# Fitting a helical minibinder to a DUF2255 protein

A surface that mixes aromatic rings with positive charges poses two chemical problems: a binder must cover the rings closely, and it must leave the charged groups with either water or suitable partners. The site on this bacterial DUF2255 family protein was such a surface. All structures and binding outcomes described here were computed, not measured.

Target sequence: MAVGSRVVKERWSRMKAKRRFPKDVVTAIRDGRILGIRAGTKPHRIIGIWAVVVENRVFVRSWSLKQRSWYRAFLEEPRGIIVVDGRETSTPAGLPRRGPRIPVRAVFTRSERLKTAVDRAYGQKYNTPGSLHFVRGFARKKRRDTTTELVPGEQTAGGRSRRQWAVNSKDEGGRMKDD

Starting 74-residue minibinder: MSLGDMTYEEFVAYALERVGTNPKVLQDEDLRLAARTLYEQAKYDKDPREFEEIAKAIMEALKIMKDVLDRMEE

Backbone model:
Amino acid sequence: MAVGSRVVKERWSRMKAKRRFPKDVVTAIRDGRILGIRAGTKPHRIIGIWAVVVENRVFVRSWSLKQRSWYRAFLEEPRGIIVVDGRETSTPAGLPRRGPRIPVRAVFTRSERLKTAVDRAYGQKYNTPGSLHFVRGFARKKRRDTTTELVPGEQTAGGRSRRQWAVNSKDEGGRMKDD
Amino acid sequence: MSLGDMTYEEFVAYALERVGTNPKVLQDEDLRLAARTLYEQAKYDKDPREFEEIAKAIMEALKIMKDVLDRMEE
Repeated sequence: MAVGSRVVKERWSRMKAKRRFPKDVVTAIRDGRILGIRAGTKPHRIIGIWAVVVENRVFVRSWSLKQRSWYRAFLEEPRGIIVVDGRETSTPAGLPRRGPRIPVRAVFTRSERLKTAVDRAYGQKYNTPGSLHFVRGFARKKRRDTTTELVPGEQTAGGRSRRQWAVNSKDEGGRMKDD
Repeated sequence: MSLGDMTYEEFVAYALERVGTNPKVLQDEDLRLAARTLYEQAKYDKDPREFEEIAKAIMEALKIMKDVLDRMEE
């Protein structure tokens, strides 16, 4: 067993945890209306949320403050997945279409400067009368304080993370054959 | 029938009646998408109190949109 190699790989992963999304991923999030997200490790379905880009970084806020919110899930487990659909693939139902699942890590921002910039970005992106109630609500302290940056997880290339997850799952077993 | 038992389409009809408006308020794509995603999330979570809070938020957004459309028609 390669115990020393595993420990070294974990240390390298920690050192490389802060990376940037590819430019095309950032552009797709900036231009898209709804971002698909799955926070934590529980078998939740992917949900659609609003997302904004500030300084080429991706930020989200939670409307729900309840225990089952994605925000609270990230507080317990900062790893998750996003799904970035192209502009033409968004559905009227607001759910992202099938696309590459990109591993992410949640980083909770306490920077007042960034939170203020995120306030502005929501108002600029979601700038219709029908958006007003939600934009105002996101700017109120309790929701504003849920400001979460999403950064790339262990892997930065879209789609390739899924292949590595599948391989690791097979090696570690525990896969259901039915359904 | 409780709000949690409604389909999204049934909820929209209920909300429009309660607000006293019509489907034109849903021409706003961001409102329509936010309402759909929040409603479906609340229904999946099966929490009646969260569902009531999200339904209230959606109806408040519809009221704002109604007021805007009414003023534009003046």

The binder initially engaged through helices 3 and 4 and the loop preceding helix 3. Each step applied substitutions to the best design so far, the incumbent. Residues belong to the binder unless assigned to the target.

## Step 1

By the model's reckoning, the p.Glu53Asp/p.Ala57Leu/p.Ala61Lys variant was a far weaker binder than the incumbent. On helix 4, Glu53 had grazed target Lys66, while Ala57 and Ala61 had rested against target Trp63 and Phe134, respectively. No reliable pose emerged. Larger side chains may have crowded those rings, and the starting design was retained.

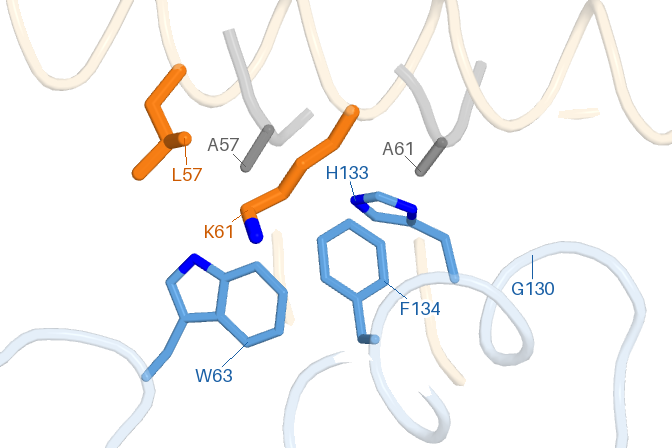
Substitutions p.Ala61Lys/p.Ala57Leu near target Trp63 and Phe134, with old side chains gray, new ones orange and target residues blue. Here and below, any dashes link polar atoms that lie close in one sampled model; the discussion ignores those that don't recur across predictions.

## Step 2

With p.Arg36Gly/p.Ala61Leu, the binder was expected to bind far less avidly, and the incumbent stood. Arg36 had touched target Ala93, and Ala61 target Phe134, but the variant could not be placed with confidence. Glycine might have destabilized helix 3, or leucine might have been too bulky.

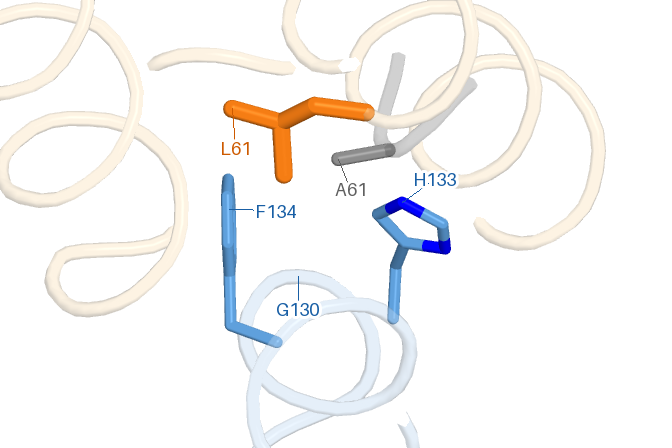
Substitution p.Ala61Leu, overlaid on the earlier pose, with target His133 and Phe134.

## Step 3

For p.Asp28Tyr/p.Glu29Asn/p.Glu60Lys, the modelled interface bound far worse, leaving the incumbent in place. Loop residue Asp28 had hydrogen-bonded to target Thr128 and the backbone of target Gly130. Glu29 had lacked a steady partner, and Glu60 had lain against target His133. The new pose was uncertain; losing the compact hydrogen-bond acceptor at position 28 was one plausible cause.

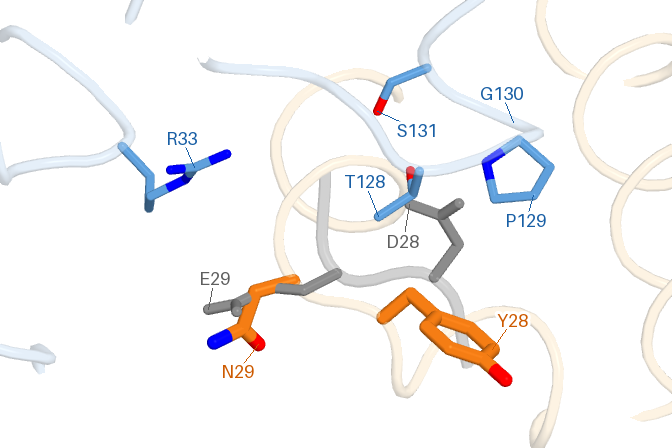
Substitutions p.Asp28Tyr/p.Glu29Asn with target Arg33, Thr128 and Gly130.

## Step 4

Once p.Leu31Phe/p.Ala61Trp was made, the binder was predicted to bind far worse, and the pair was discarded. Both original residues had met target Phe134, with Leu31 also touching target Gly130. Two added rings may have overfilled this space, although no dependable pose was available to show it.

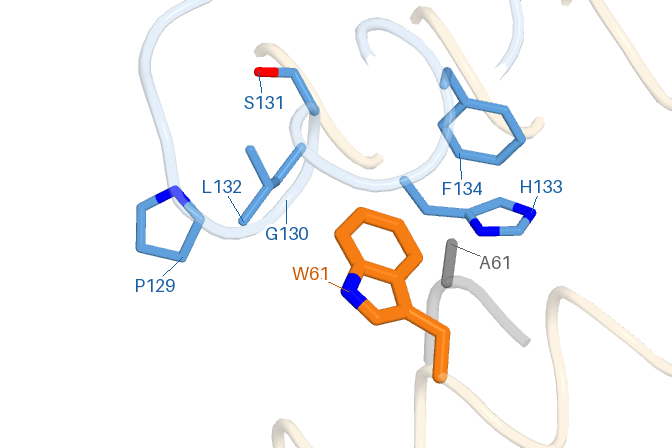
Substitution p.Ala61Trp with target residues Pro129 through Phe134.

## Step 5

The computed complex with p.Asp28Glu/p.Glu53Asp held far less tightly than that of the incumbent, which remained. Glu28 kept the hydrogen bond to target Thr128 but lost the one to target Gly130. Asp53 brushed target Trp63 and Arg143 instead of Lys66, and the binder shifted. Both substitutions preserved charge, suggesting that side-chain length mattered at one or both positions.

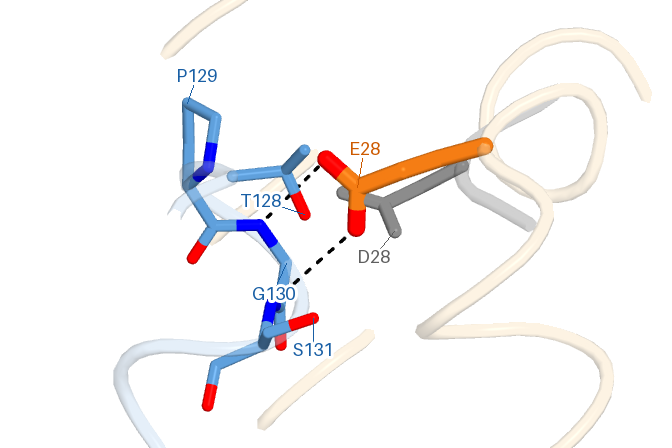
Substitution p.Asp28Glu with target residues Thr128 through Ser131.

## Step 6

The model judged p.Thr37Met/p.Asp45Asn a stronger binder, and it became the incumbent. On helix 3, Thr37 had contacted target Gly48; the longer, nonpolar methionine also reached target Ile34. Asn45 stayed against target Arg68 and added a hydrogen bond through its own backbone. Either change could have supplied the gain.

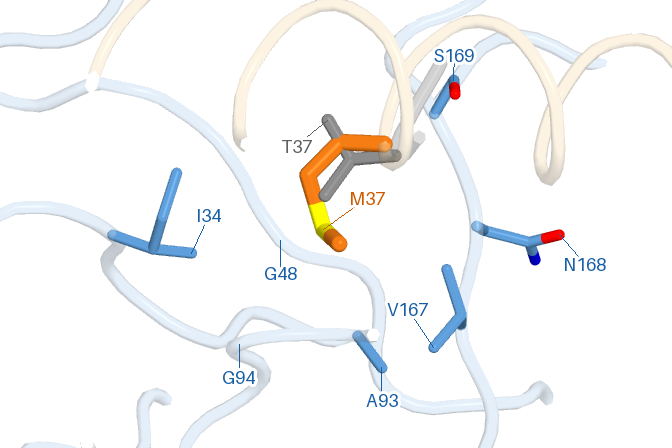
Substitution p.Thr37Met with target Ile34 and Gly48.

## Step 7

With p.Asp30Gln/p.Leu33Glu/p.Tyr44His, the binder was predicted to bind more avidly, and all three substitutions were carried forward. Asp30 had formed a salt bridge with target Arg33. Gln30, whose amide both donates and accepts hydrogen bonds, instead bonded to target Thr128 and Ser131 and the backbone of target Asn127 and Thr128.

Glu33 took over the salt bridge while preserving leucine's contact with target Ile34, so the two substitutions appeared complementary. His44 only skimmed target Arg45, where tyrosine had packed, and Met37 gained contacts with target Ile49 and Trp50.

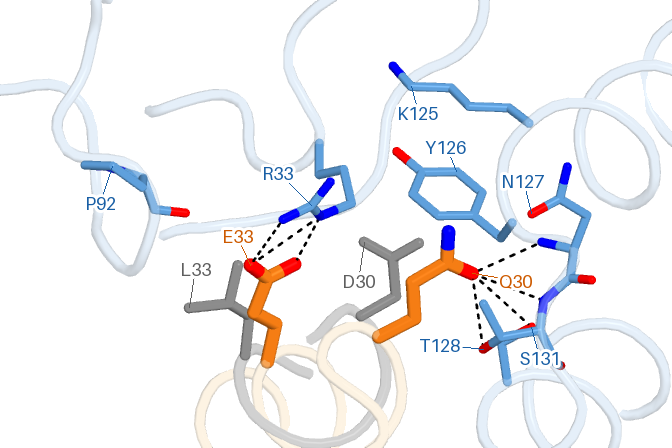
Substitutions p.Asp30Gln/p.Leu33Glu with target Arg33, Asn127, Thr128 and Ser131.

## Step 8

For p.Asp28His/p.Leu31Tyr/p.Ala34Tyr, predicted binding at the interface was far worse, and nothing was kept. Asp28 and Leu31 had both met target Gly130, while Ala34 had faced target Trp50 and Phe134. With three residues enlarged and no trustworthy pose, the contacts could not identify the cause.

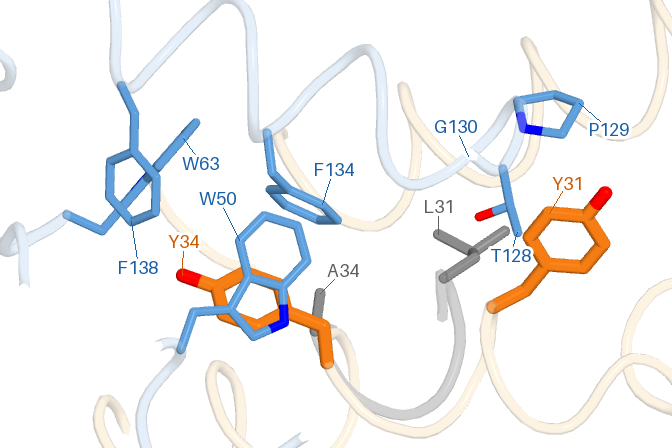
Substitutions p.Ala34Tyr/p.Leu31Tyr with target Trp50, Gly130 and Phe134.

## Step 9

After p.Asn45Asp/p.Ala61Phe, the binder was expected to bind far worse, so the incumbent stayed. The former contacts, Asn45 with target Arg68 and Ala61 with target Phe134, gave way to an uncertain pose. Because the starting design had accommodated Asp45, suspicion fell more on bulk at position 61.

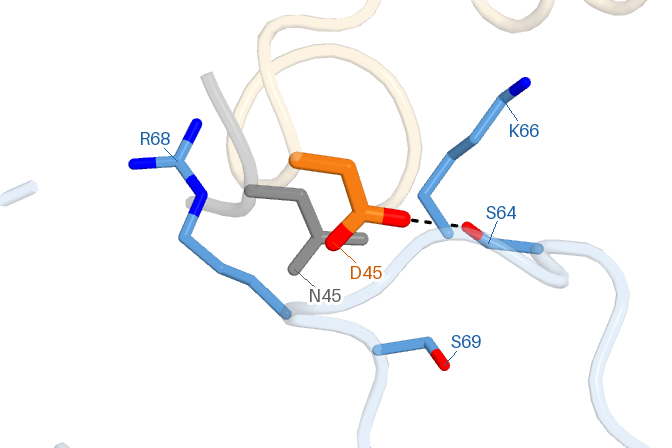
Substitution p.Asn45Asp with target Lys66 and Arg68.

## Step 10

The modelled complex with p.Ala34Tyr/p.Glu40Asp held more tightly, making this variant the incumbent. Tyr34 kept alanine's contacts with target Trp50 and Phe134 and extended to target Phe138, plausibly filling space among the rings. Position 40 remained peripheral, grazing target Thr91 and Pro92 instead of Arg45.

Elsewhere, Asn45 and Lys46 gained hydrogen bonds to target Arg68, while Met37 lost target Ile49 and Trp50. Since tyrosine was accommodated here, the loss in step 8 probably involved its companion substitutions.

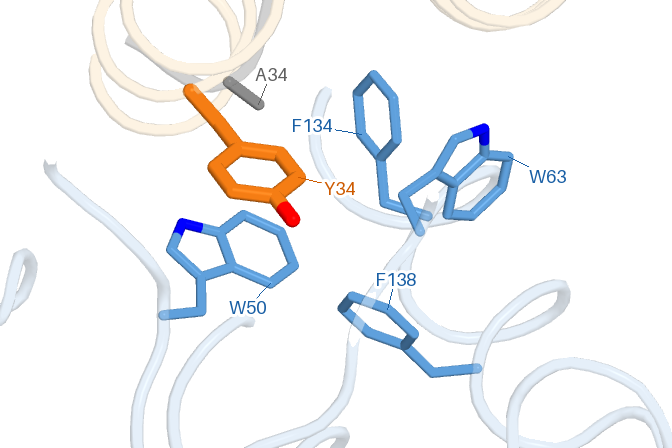
Substitution p.Ala34Tyr with target Trp50, Trp63, Phe134 and Phe138.

## Step 11

By the model's estimate, p.Asn45Ala/p.Arg49Glu was a far weaker binder, and it was set aside. Arg49 had sat near target Lys66, so reversing its charge might have relieved repulsion. Alanine, however, removed the Asn45 amide beside target Arg68. That loss may have dominated, but the variant had no credible pose.

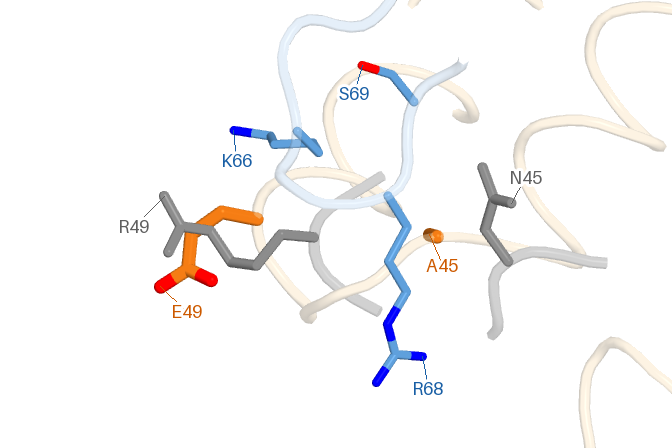
Substitutions p.Arg49Glu/p.Asn45Ala, overlaid on the earlier pose, with target Lys66 and Arg68.

## Step 12

With p.Leu31His/p.Glu50Leu, the binder was computed to bind less avidly, and the incumbent held. His31 gained a hydrogen bond to the backbone of target Gly130 but lost leucine's contact with target Phe134. Leu50 still touched target Lys66 but could not hydrogen-bond to target Ser64, which paired with Glu53 instead. The new bonds apparently did not repay the losses.

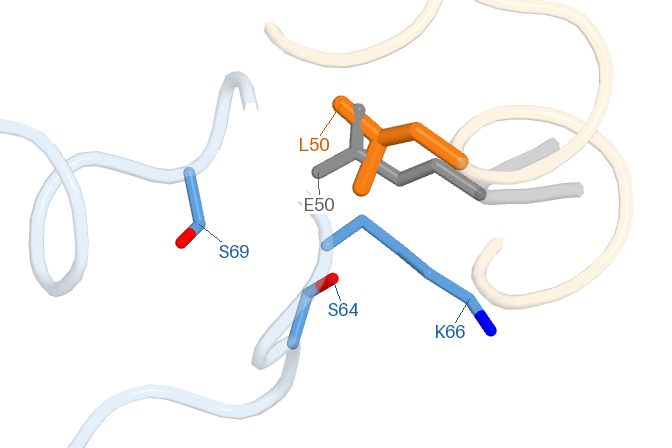
Substitution p.Glu50Leu with target Ser64, Lys66 and Ser69.

## Step 13

For p.Tyr34Arg/p.Glu53Arg, the interface was predicted to bind far worse, and neither substitution survived. Tyr34 had occupied the target's aromatic cluster, and the incumbent's Glu53 had formed salt bridges with target Lys142 and Arg143. The pose became unreliable, perhaps because the arginines sacrificed ring packing and brought positive charge to a basic surface.

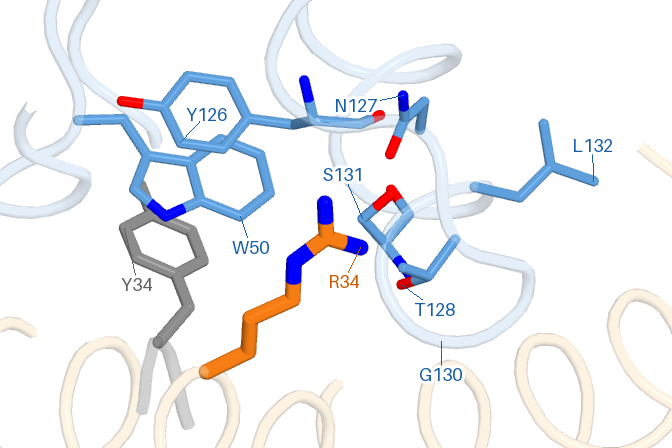
Substitution p.Tyr34Arg, overlaid on the earlier pose, with target Trp50 and Tyr126.

## Step 14

Once p.Glu33Tyr/p.Asp40Pro was made, expected binding was far worse, and the incumbent remained. No convincing pose was found. Tyrosine could not reproduce the Glu33 salt bridge to target Arg33, and although Asp40 had scarcely touched the target, proline might have distorted helix 3.

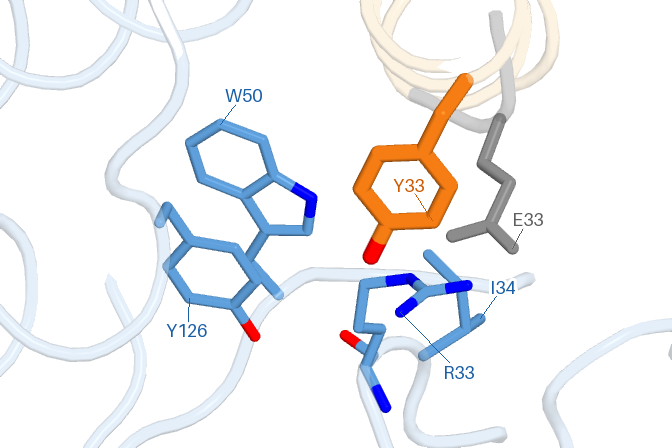
Substitution p.Glu33Tyr, overlaid on the earlier pose, with target Arg33 and Ile34.

## Step 15

The predicted complex with p.Tyr34Phe/p.Arg36Leu held less tightly, and the pair was dropped. Phe34 met the same target rings as tyrosine, while Leu36 touched target Ala93 instead of Thr91 and Pro92. Asp40 gained a salt bridge to target Arg45, but Asn45 and Lys46 lost hydrogen bonds to target Arg68. The effects of removing the hydroxyl and the arginine could not be separated.

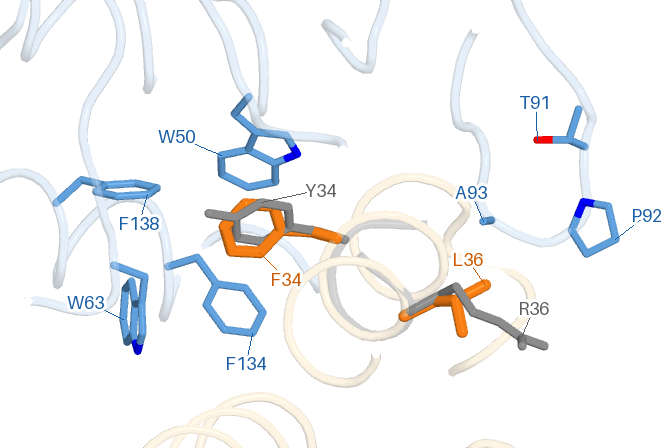
Substitutions p.Tyr34Phe/p.Arg36Leu with target Trp50, Pro92, Ala93, Phe134 and Phe138.

## What the target wanted

The best design came from step 10. It carried p.Asp30Gln/p.Leu33Glu/p.Ala34Tyr/p.Thr37Met/p.Glu40Asp/p.Tyr44His/p.Asp45Asn and was predicted to bind far better than the start, through a confidently modelled interface.

Final sequence: MSLGDMTYEEFVAYALERVGTNPKVLQDEQLREYARMLYDQAKHNKDPREFEEIAKAIMEALKIMKDVLDRMEE

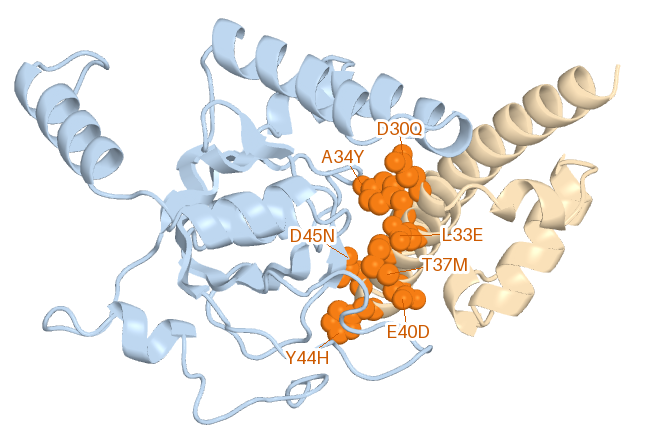
The final complex, with the target pale blue, the binder pale orange and side chains differing from the start as orange spheres.

Because substitutions always came in groups, individual preferences remained inferences. The predictions favored a hydrophobic centre: Tyr34 among target Trp50, Phe134 and Phe138, flanked by Leu31 and Leu38, with flexible Met37 reaching target Ile34. Around it they favored hydrogen-bonding groups, namely short Asp28 and longer Gln30 at the target's Thr128 loop, Asn45 at target Arg68 and Glu50 at target Ser64. Acidic Glu33 complemented target Arg33, as Glu53 did target Lys142 and Arg143.

The predictions disfavored variants that replaced Asp28 or Leu31, removed those salt bridges, or put glycine or proline into helix 3. They also favored keeping alanine at positions 57 and 61, opposite target Trp63 and Phe134, since every variant that enlarged either was computed to bind far worse.